Interviewer: A lone tryptophan sits on a strand of our target, a YodC family protein from Pseudomonadota. The binder is an antibody Fv.

The target sequence is: MSKSSTVRKALFKIGDSVYLKSGGPEMSVYEIHEYGGSFTGTYTCQWFAGKKLEKGHFAEESLTDTNPKP

The starting design is: VH: EVQLVESGGGLVKPGGSLRLSCAASGFDFSFDSMHWVRQTPEKRLEWVATIEPKGGKTYFPDSVKGRFTISRDNAKNSLYLQMNSLRAEDTAVYYCARAFRLMGESSNSFMVVWGQGTTVTVSS VL: DIVMTQTPLSLSVTPGQPASISCKSSQRFENSEESKSVNWYLQKPGQSPQLLIYYASNRLSGVPDRFSGSGSGTDFTLKISRVEAEDVGVYYCMQNLNGSPTFGGGTKVEIK

Computed backbone of the complex, before any changes:
Amino acid sequence: MSKSSTVRKALFKIGDSVYLKSGGPEMSVYEIHEYGGSFTGTYTCQWFAGKKLEKGHFAEESLTDTNPKP
Amino acid sequence: EVQLVESGGGLVKPGGSLRLSCAASGFDFSFDSMHWVRQTPEKRLEWVATIEPKGGKTYFPDSVKGRFTISRDNAKNSLYLQMNSLRAEDTAVYYCARAFRLMGESSNSFMVVWGQGTTVTVSS
Amino acid sequence: DIVMTQTPLSLSVTPGQPASISCKSSQRFENSEESKSVNWYLQKPGQSPQLLIYYASNRLSGVPDRFSGSGSGTDFTLKISRVEAEDVGVYYCMQNLNGSPTFGGGTKVEIK
Repeated sequence: MSKSSTVRKALFKIGDSVYLKSGGPEMSVYEIHEYGGSFTGTYTCQWFAGKKLEKGHFAEESLTDTNPKP
Repeated sequence: EVQLVESGGGLVKPGGSLRLSCAASGFDFSFDSMHWVRQTPEKRLEWVATIEPKGGKTYFPDSVKGRFTISRDNAKNSLYLQMNSLRAEDTAVYYCARAFRLMGESSNSFMVVWGQGTTVTVSS
Repeated sequence: DIVMTQTPLSLSVTPGQPASISCKSSQRFENSEESKSVNWYLQKPGQSPQLLIYYASNRLSGVPDRFSGSGSGTDFTLKISRVEAEDVGVYYCMQNLNGSPTFGGGTKVEIK
């Protein structure tokens, strides 16, 4: 149960495994974005496409910690 | 914490040149596109340059194309703007800005963090 | 280039009263994806611009909920439901549909 408050807290931590809700590869949370010590609602995540490390920025609302296409 | 610090501004005569620097810290600079945006004395905001993360692609409006060059040194977390053939209308506060695009949401980017600015005055 | 025409040029607002800022584009944004090219910034006195609203309607976390963005087509609006003294500054819309950002001319908000 998420709390309603004046301070939004990140659902995921650096190193967590996450997915886009629409599908895609397993990703690792790389950076939690903050201004003034407060979570902005977005992350940088990284993943491997083959041997190539890729990164992207994501809204929290687009991410889940459960593989949507097991 | 994310910081962007511009430097290199000053007074220069028309036709002169100036190189601006932006020192980045607190994030993986090499991943993000970066912008230069200027604010005129009339307080208008004008985009002046974009560079992609690896530095291979750069973009400019017609007003500065051919006179300005943008570059980056990812090993030094530094962004540069080389300004040549300066004109009075180039007088402005110059900001660097970190670009975000939220994957899965939109292909469009926005300027999420701005530096504090460096002042360029082009005057006889 | 897409021109963003911002009105009014200035607002003088009694504290606690609402404010509304319009931004009209010279080119129609045809769907919700294209409308996500519009963003709003505030420059407080003596400060750099700061992001308030991205992709037309999303508040950056930490931005008070009295700020809201909306719009589609050619018409985009930033509303402040109750203006406070800390909201003083110049508001800018910006579009980046095709990778060539352009800004509105700004709306100065001040307290009367």

How should I read the results?

Designer: Structures and outcomes alike are computed rather than measured, with each effect reflecting how a predicted interface is rated. H: and L: mark the binder's heavy and light chains, and target residues have no prefix. Numbering is sequential along each chain.

Interviewer: What do H:F100Y and H:L102E do in CDR-H3?

Designer: They are predicted to impair binding relative to the start. They add a hydroxyl and a negative charge at hydrophobic positions, but neither this design nor the start docks reliably enough to reveal contacts.

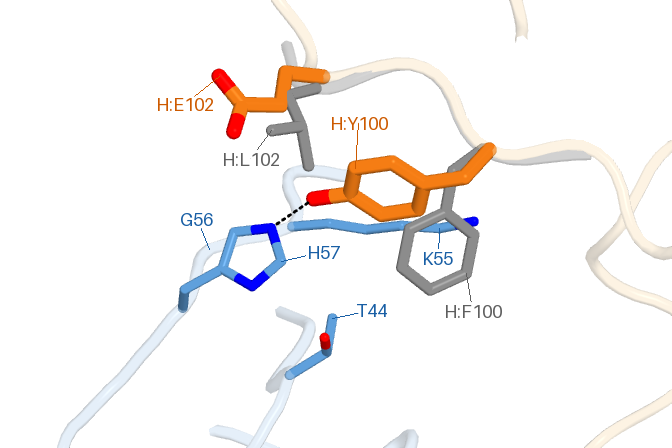
H:F100Y and H:L102E near K55, G56 and H57, with the old binder overlaid on the new pose, old side chains gray, new ones orange and target residues blue. Here and below, any dashes link polar atoms that lie close in one sampled model; only those that persist from model to model count as bonds in the text.

Interviewer: And H:R101L with H:L102S, in the same loop?

Designer: This pair is also predicted to impair binding. The loop loses a positive charge and its leucine moves one place, while the pose stays uncertain.

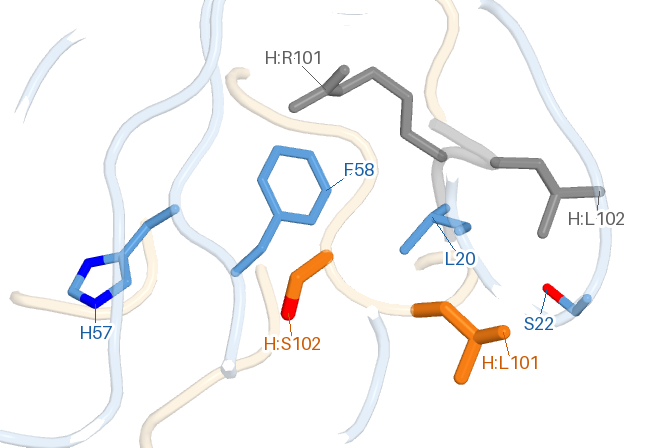
H:R101L and H:L102S near L20, H57 and F58, with the old binder overlaid on the new pose.

Interviewer: What about H:F100S with H:R101I?

Designer: Predicted binding is impaired compared with the start. A ring gives way to a small polar group and an arginine to a branched hydrocarbon, with no dependable contacts to interpret.

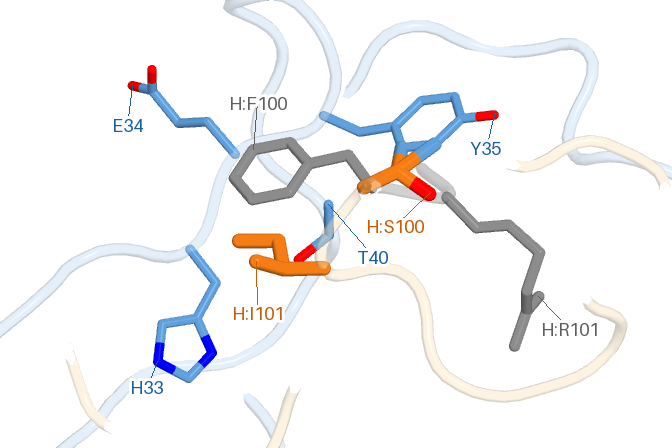
H:F100S and H:R101I near H33, Y35 and T40, with the old binder overlaid on the new pose.

Interviewer: Suppose those positions take H:F100M and H:R101P.

Designer: That is predicted to impair binding too. Methionine is flexible and proline restricts the backbone, but the unsettled pose leaves the cause open.

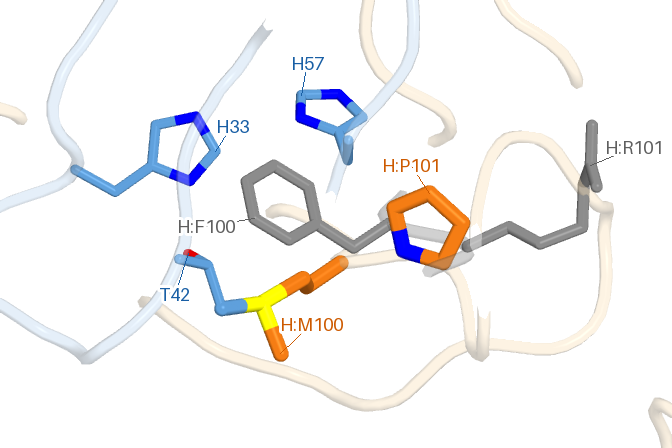
H:F100M and H:R101P with H33, T42 and H57.

Interviewer: How does H:F100Q fare with H:E105S, further along CDR-H3?

Designer: The prediction is impaired binding. Neutral polar groups replace a ring and an acid, and the binder still finds no convincing placement.

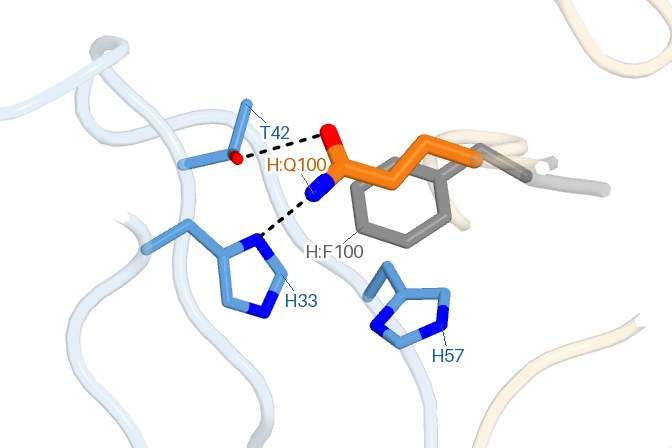
H:F100Q with H33, T42 and H57.

Interviewer: What of H:F31T in CDR-H1 with L:L60V in CDR-L2?

Designer: Together they are predicted to impair binding. Both shrink hydrophobic side chains, which may cost useful surface, though neither pose is firm enough to show it.

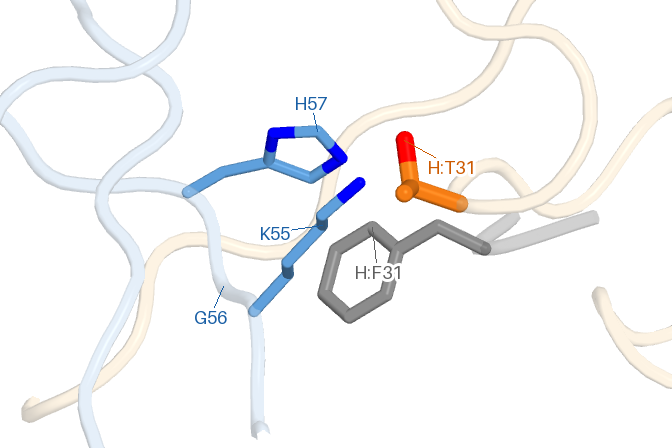
H:F31T with K55, G56 and H57.

Interviewer: And H:D32Y in CDR-H1 with H:E105W?

Designer: Trading these acids for aromatics is predicted to impair binding. The placement remains unreliable, and the start is still the best design so far.

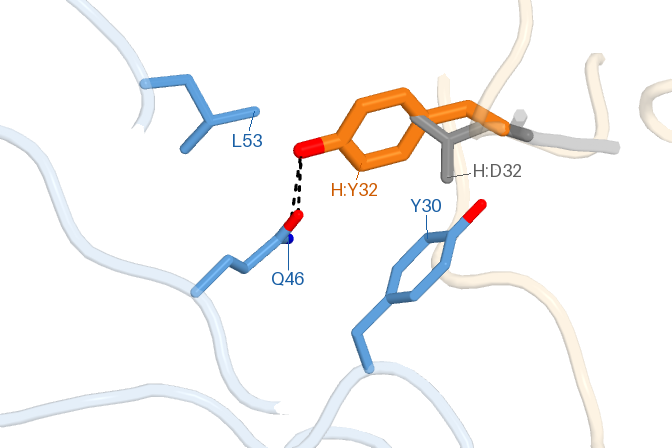
H:D32Y near Y30, Q46 and L53, with the old binder overlaid on the new pose.

Interviewer: What happens with H:F27R in CDR-H1 and L:S61G in CDR-L2?

Designer: They are predicted to improve binding greatly, and both are carried forward. A defined pose emerges, in which H:R27 lies against the strand residues Y30 and E31, while L:G61 forms a backbone-to-backbone hydrogen bond with T40 in a target loop. Arginine plausibly suits the acidic E31, and glycine may let its loop bend more comfortably. Because they arrive together, neither earns the credit alone.

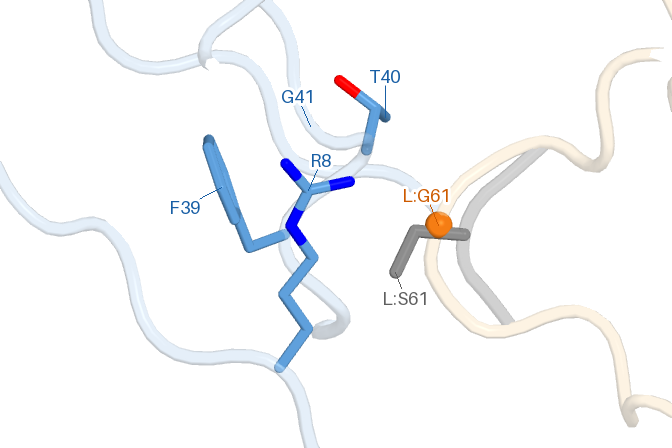
L:S61G with R8, F39, T40 and G41.

Interviewer: From there, what about H:M103V in CDR-H3 with L:G61S?

Designer: That design is predicted to impair binding severely and is dropped. H:M103 nestles against W47, G56 and F58. The shorter valine keeps F58 and the backbone hydrogen bond to H57 but loses W47 and G56, which may contribute. L:S61 retains the T40 backbone bond, adds packing there and hydrogen-bonds to the backbone of F39, so its contacts show no obvious penalty.

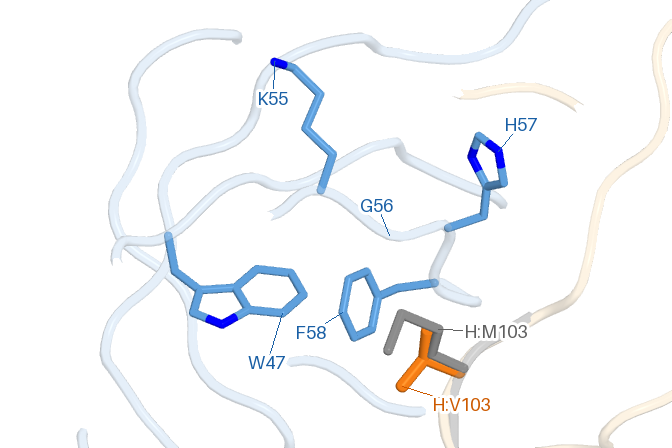
H:M103V with W47, G56, H57 and F58.

Interviewer: How do H:M34I in CDR-H1 and H:F100L compare?

Designer: They are predicted to improve binding, giving the best design so far. Neither residue at H:34 holds a consistent target contact, and H:L100 rests against H33 and H57 as the phenylalanine does. Elsewhere in CDR-H3, H:V113 loses touch with Y35. These contacts do not explain the gain.

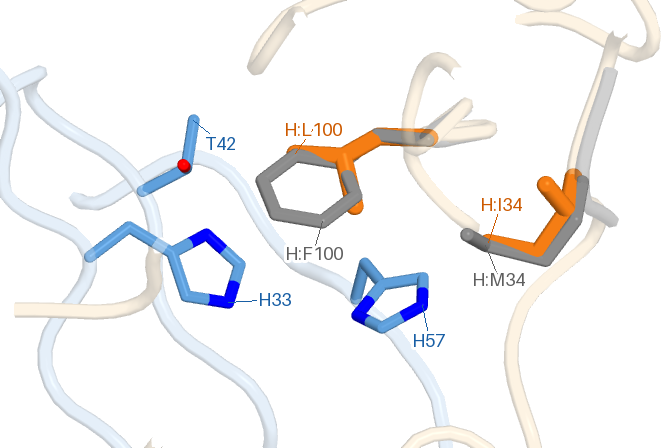
H:F100L and H:M34I with H33, T42 and H57.

Interviewer: And L:S35I in CDR-L1 with L:G61S?

Designer: Predicted binding is sharply impaired, so neither stays. L:35 makes no lasting target contact either way, and L:S61 again adds contacts with F39 and T40. Both designs that restore this serine suffer badly, suggesting that glycine's backbone freedom matters more than the added contacts, although the change never appears alone.

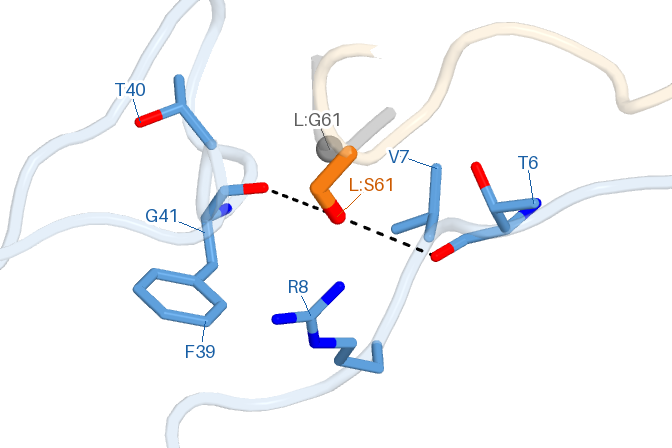
L:G61S with R8, F39, T40 and G41.

Interviewer: What do H:R98N and H:E105L do in CDR-H3?

Designer: They are predicted to improve binding, and both join the best design so far. H:R98 has a salt bridge to E31, whereas H:N98 has no persistent target contact. H:105 only grazes A59 and S62, before and after.

The pose shifts, however. H:R27 takes over the salt bridge to E31 and settles against H33, and H:D28 gains a hydrogen bond to Y30. H:E1 leaves E34 and Y35, ending a close approach between its negative charge and that of E34. The benefit may come from this better arrangement of charges, even though it involves residues that are unchanged here.

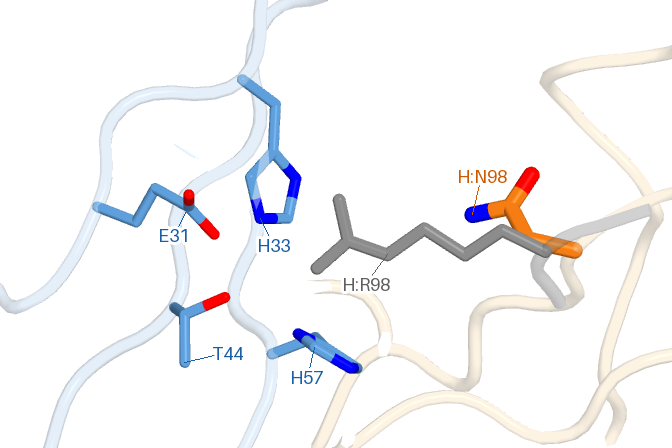
H:R98N with E31, H33, T44 and H57.

Interviewer: What about H:D28R in CDR-H1 with H:V113W?

Designer: Binding is predicted to stay about the same, and the pair is not kept. H:V113 is back against Y35 in the best design so far. Tryptophan holds that contact, reaches H33 and hydrogen-bonds to the backbone of E34, while L:L60 also meets Y35. But H:R28 gives up the aspartate's hydrogen bonds to Y30 and E31, H:R27 loses its packing with H33, and H:F31 loses its backbone hydrogen bond to H57. The gains and losses may cancel.

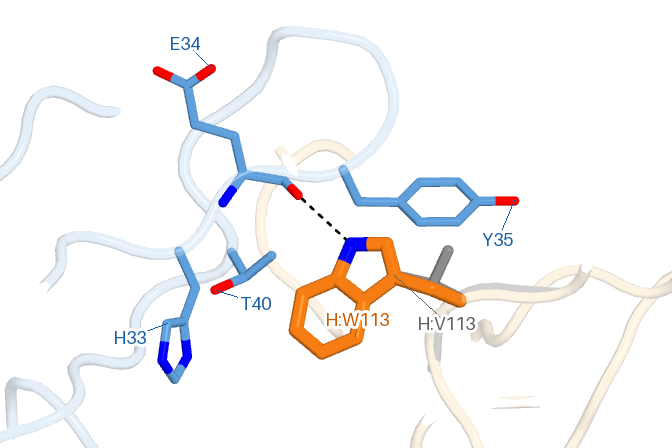
H:V113W with H33, E34, Y35 and T40.

Interviewer: And H:R27Y with H:R101T?

Designer: This design is predicted to impair binding and is set aside. Tyrosine merely brushes E31, without the arginine's salt bridge or its hydrogen bond to H33. The packing of H:D28 with Y30 and the bond from H:F31 to H57 also go. H:101 only skims H57 in either form, so the loss of H:R27 is the likelier cause, though it is not isolated.

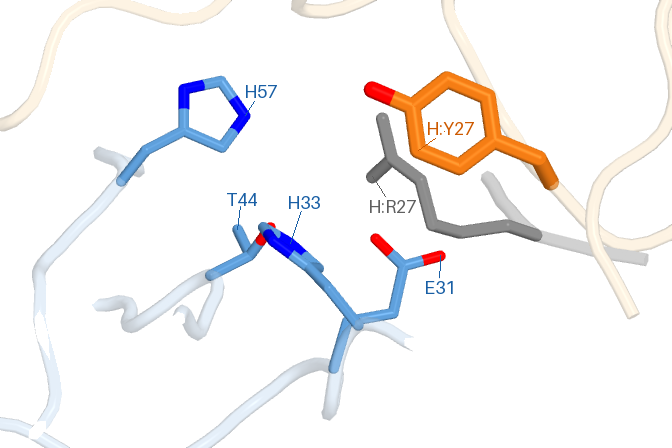
H:R27Y with E31, H33, T44 and H57.

Interviewer: How does H:L100Y fare with H:V113K?

Designer: The pair is predicted to impair binding. Tyrosine stays against H33 and H57 and adds hydrogen bonds to H33 and Y35, while lysine keeps the valine's contact with Y35. Yet H:R27 loses its packing with H33, and H:F31 its bond to H57. The larger side chains may disturb how CDR-H1 sits, outweighing the new bonds.

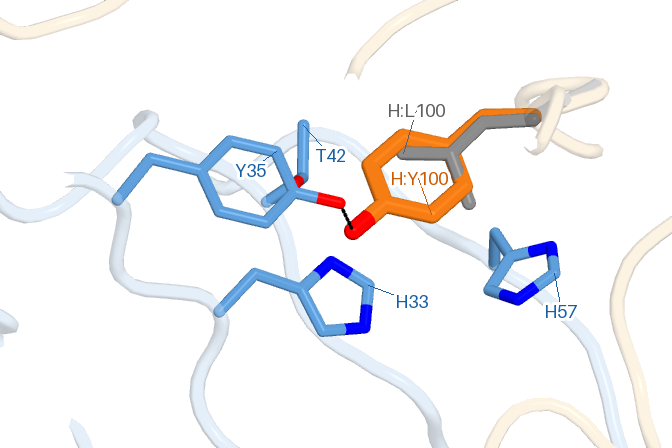
H:L100Y with H33, Y35, T42 and H57.

Interviewer: Which design comes out best overall?

Designer: The one carrying H:F27R, H:M34I, H:R98N, H:F100L, H:E105L and L:S61G. These changes are predicted to improve binding greatly over the start, and the modelled interface is confident.

Its sequence is: VH: EVQLVESGGGLVKPGGSLRLSCAASGRDFSFDSIHWVRQTPEKRLEWVATIEPKGGKTYFPDSVKGRFTISRDNAKNSLYLQMNSLRAEDTAVYYCANALRLMGLSSNSFMVVWGQGTTVTVSS VL: DIVMTQTPLSLSVTPGQPASISCKSSQRFENSEESKSVNWYLQKPGQSPQLLIYYASNRLGGVPDRFSGSGSGTDFTLKISRVEAEDVGVYYCMQNLNGSPTFGGGTKVEIK

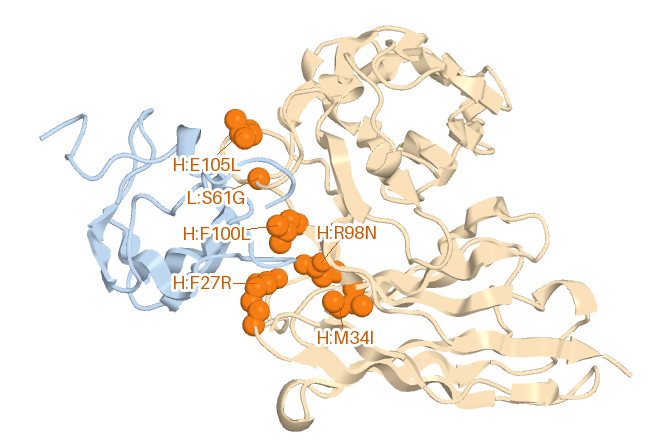
The whole final complex, with the target pale blue, the binder pale orange and side chains that differ from the start as orange spheres.

Interviewer: So what does this target want from a binder?

Designer: The predictions favor polar partners for Y30, E31 and H33: a positive H:R27 that reaches E31 and H33, and a hydrogen-bonding H:D28 beside Y30. Nearby, the aromatic H:F31 covers Y30 and K55, while its backbone and H:D32 hydrogen-bond to H57.

In CDR-H3 they favor hydrophobic side chains. H:L100 meets H33 and H57, and H:L102 lies against T42, H57 and F58. The long H:M103 reaches W47 and F58 while pairing backbones with H57. On the target's loop, H:V2 and H:V113 contact Y35, L:L60 contacts T40, and glycine is preferred at L:61 for the T40 backbone bond.

They disfavor serine at L:61, a shorter side chain at H:103, tyrosine at H:27 or H:100, and probably an acid close to E34. Each of those warnings is an inference from paired changes. More broadly, the predictions favor preserving the CDR-H1 contacts over adding hydrogen bonds elsewhere at their expense.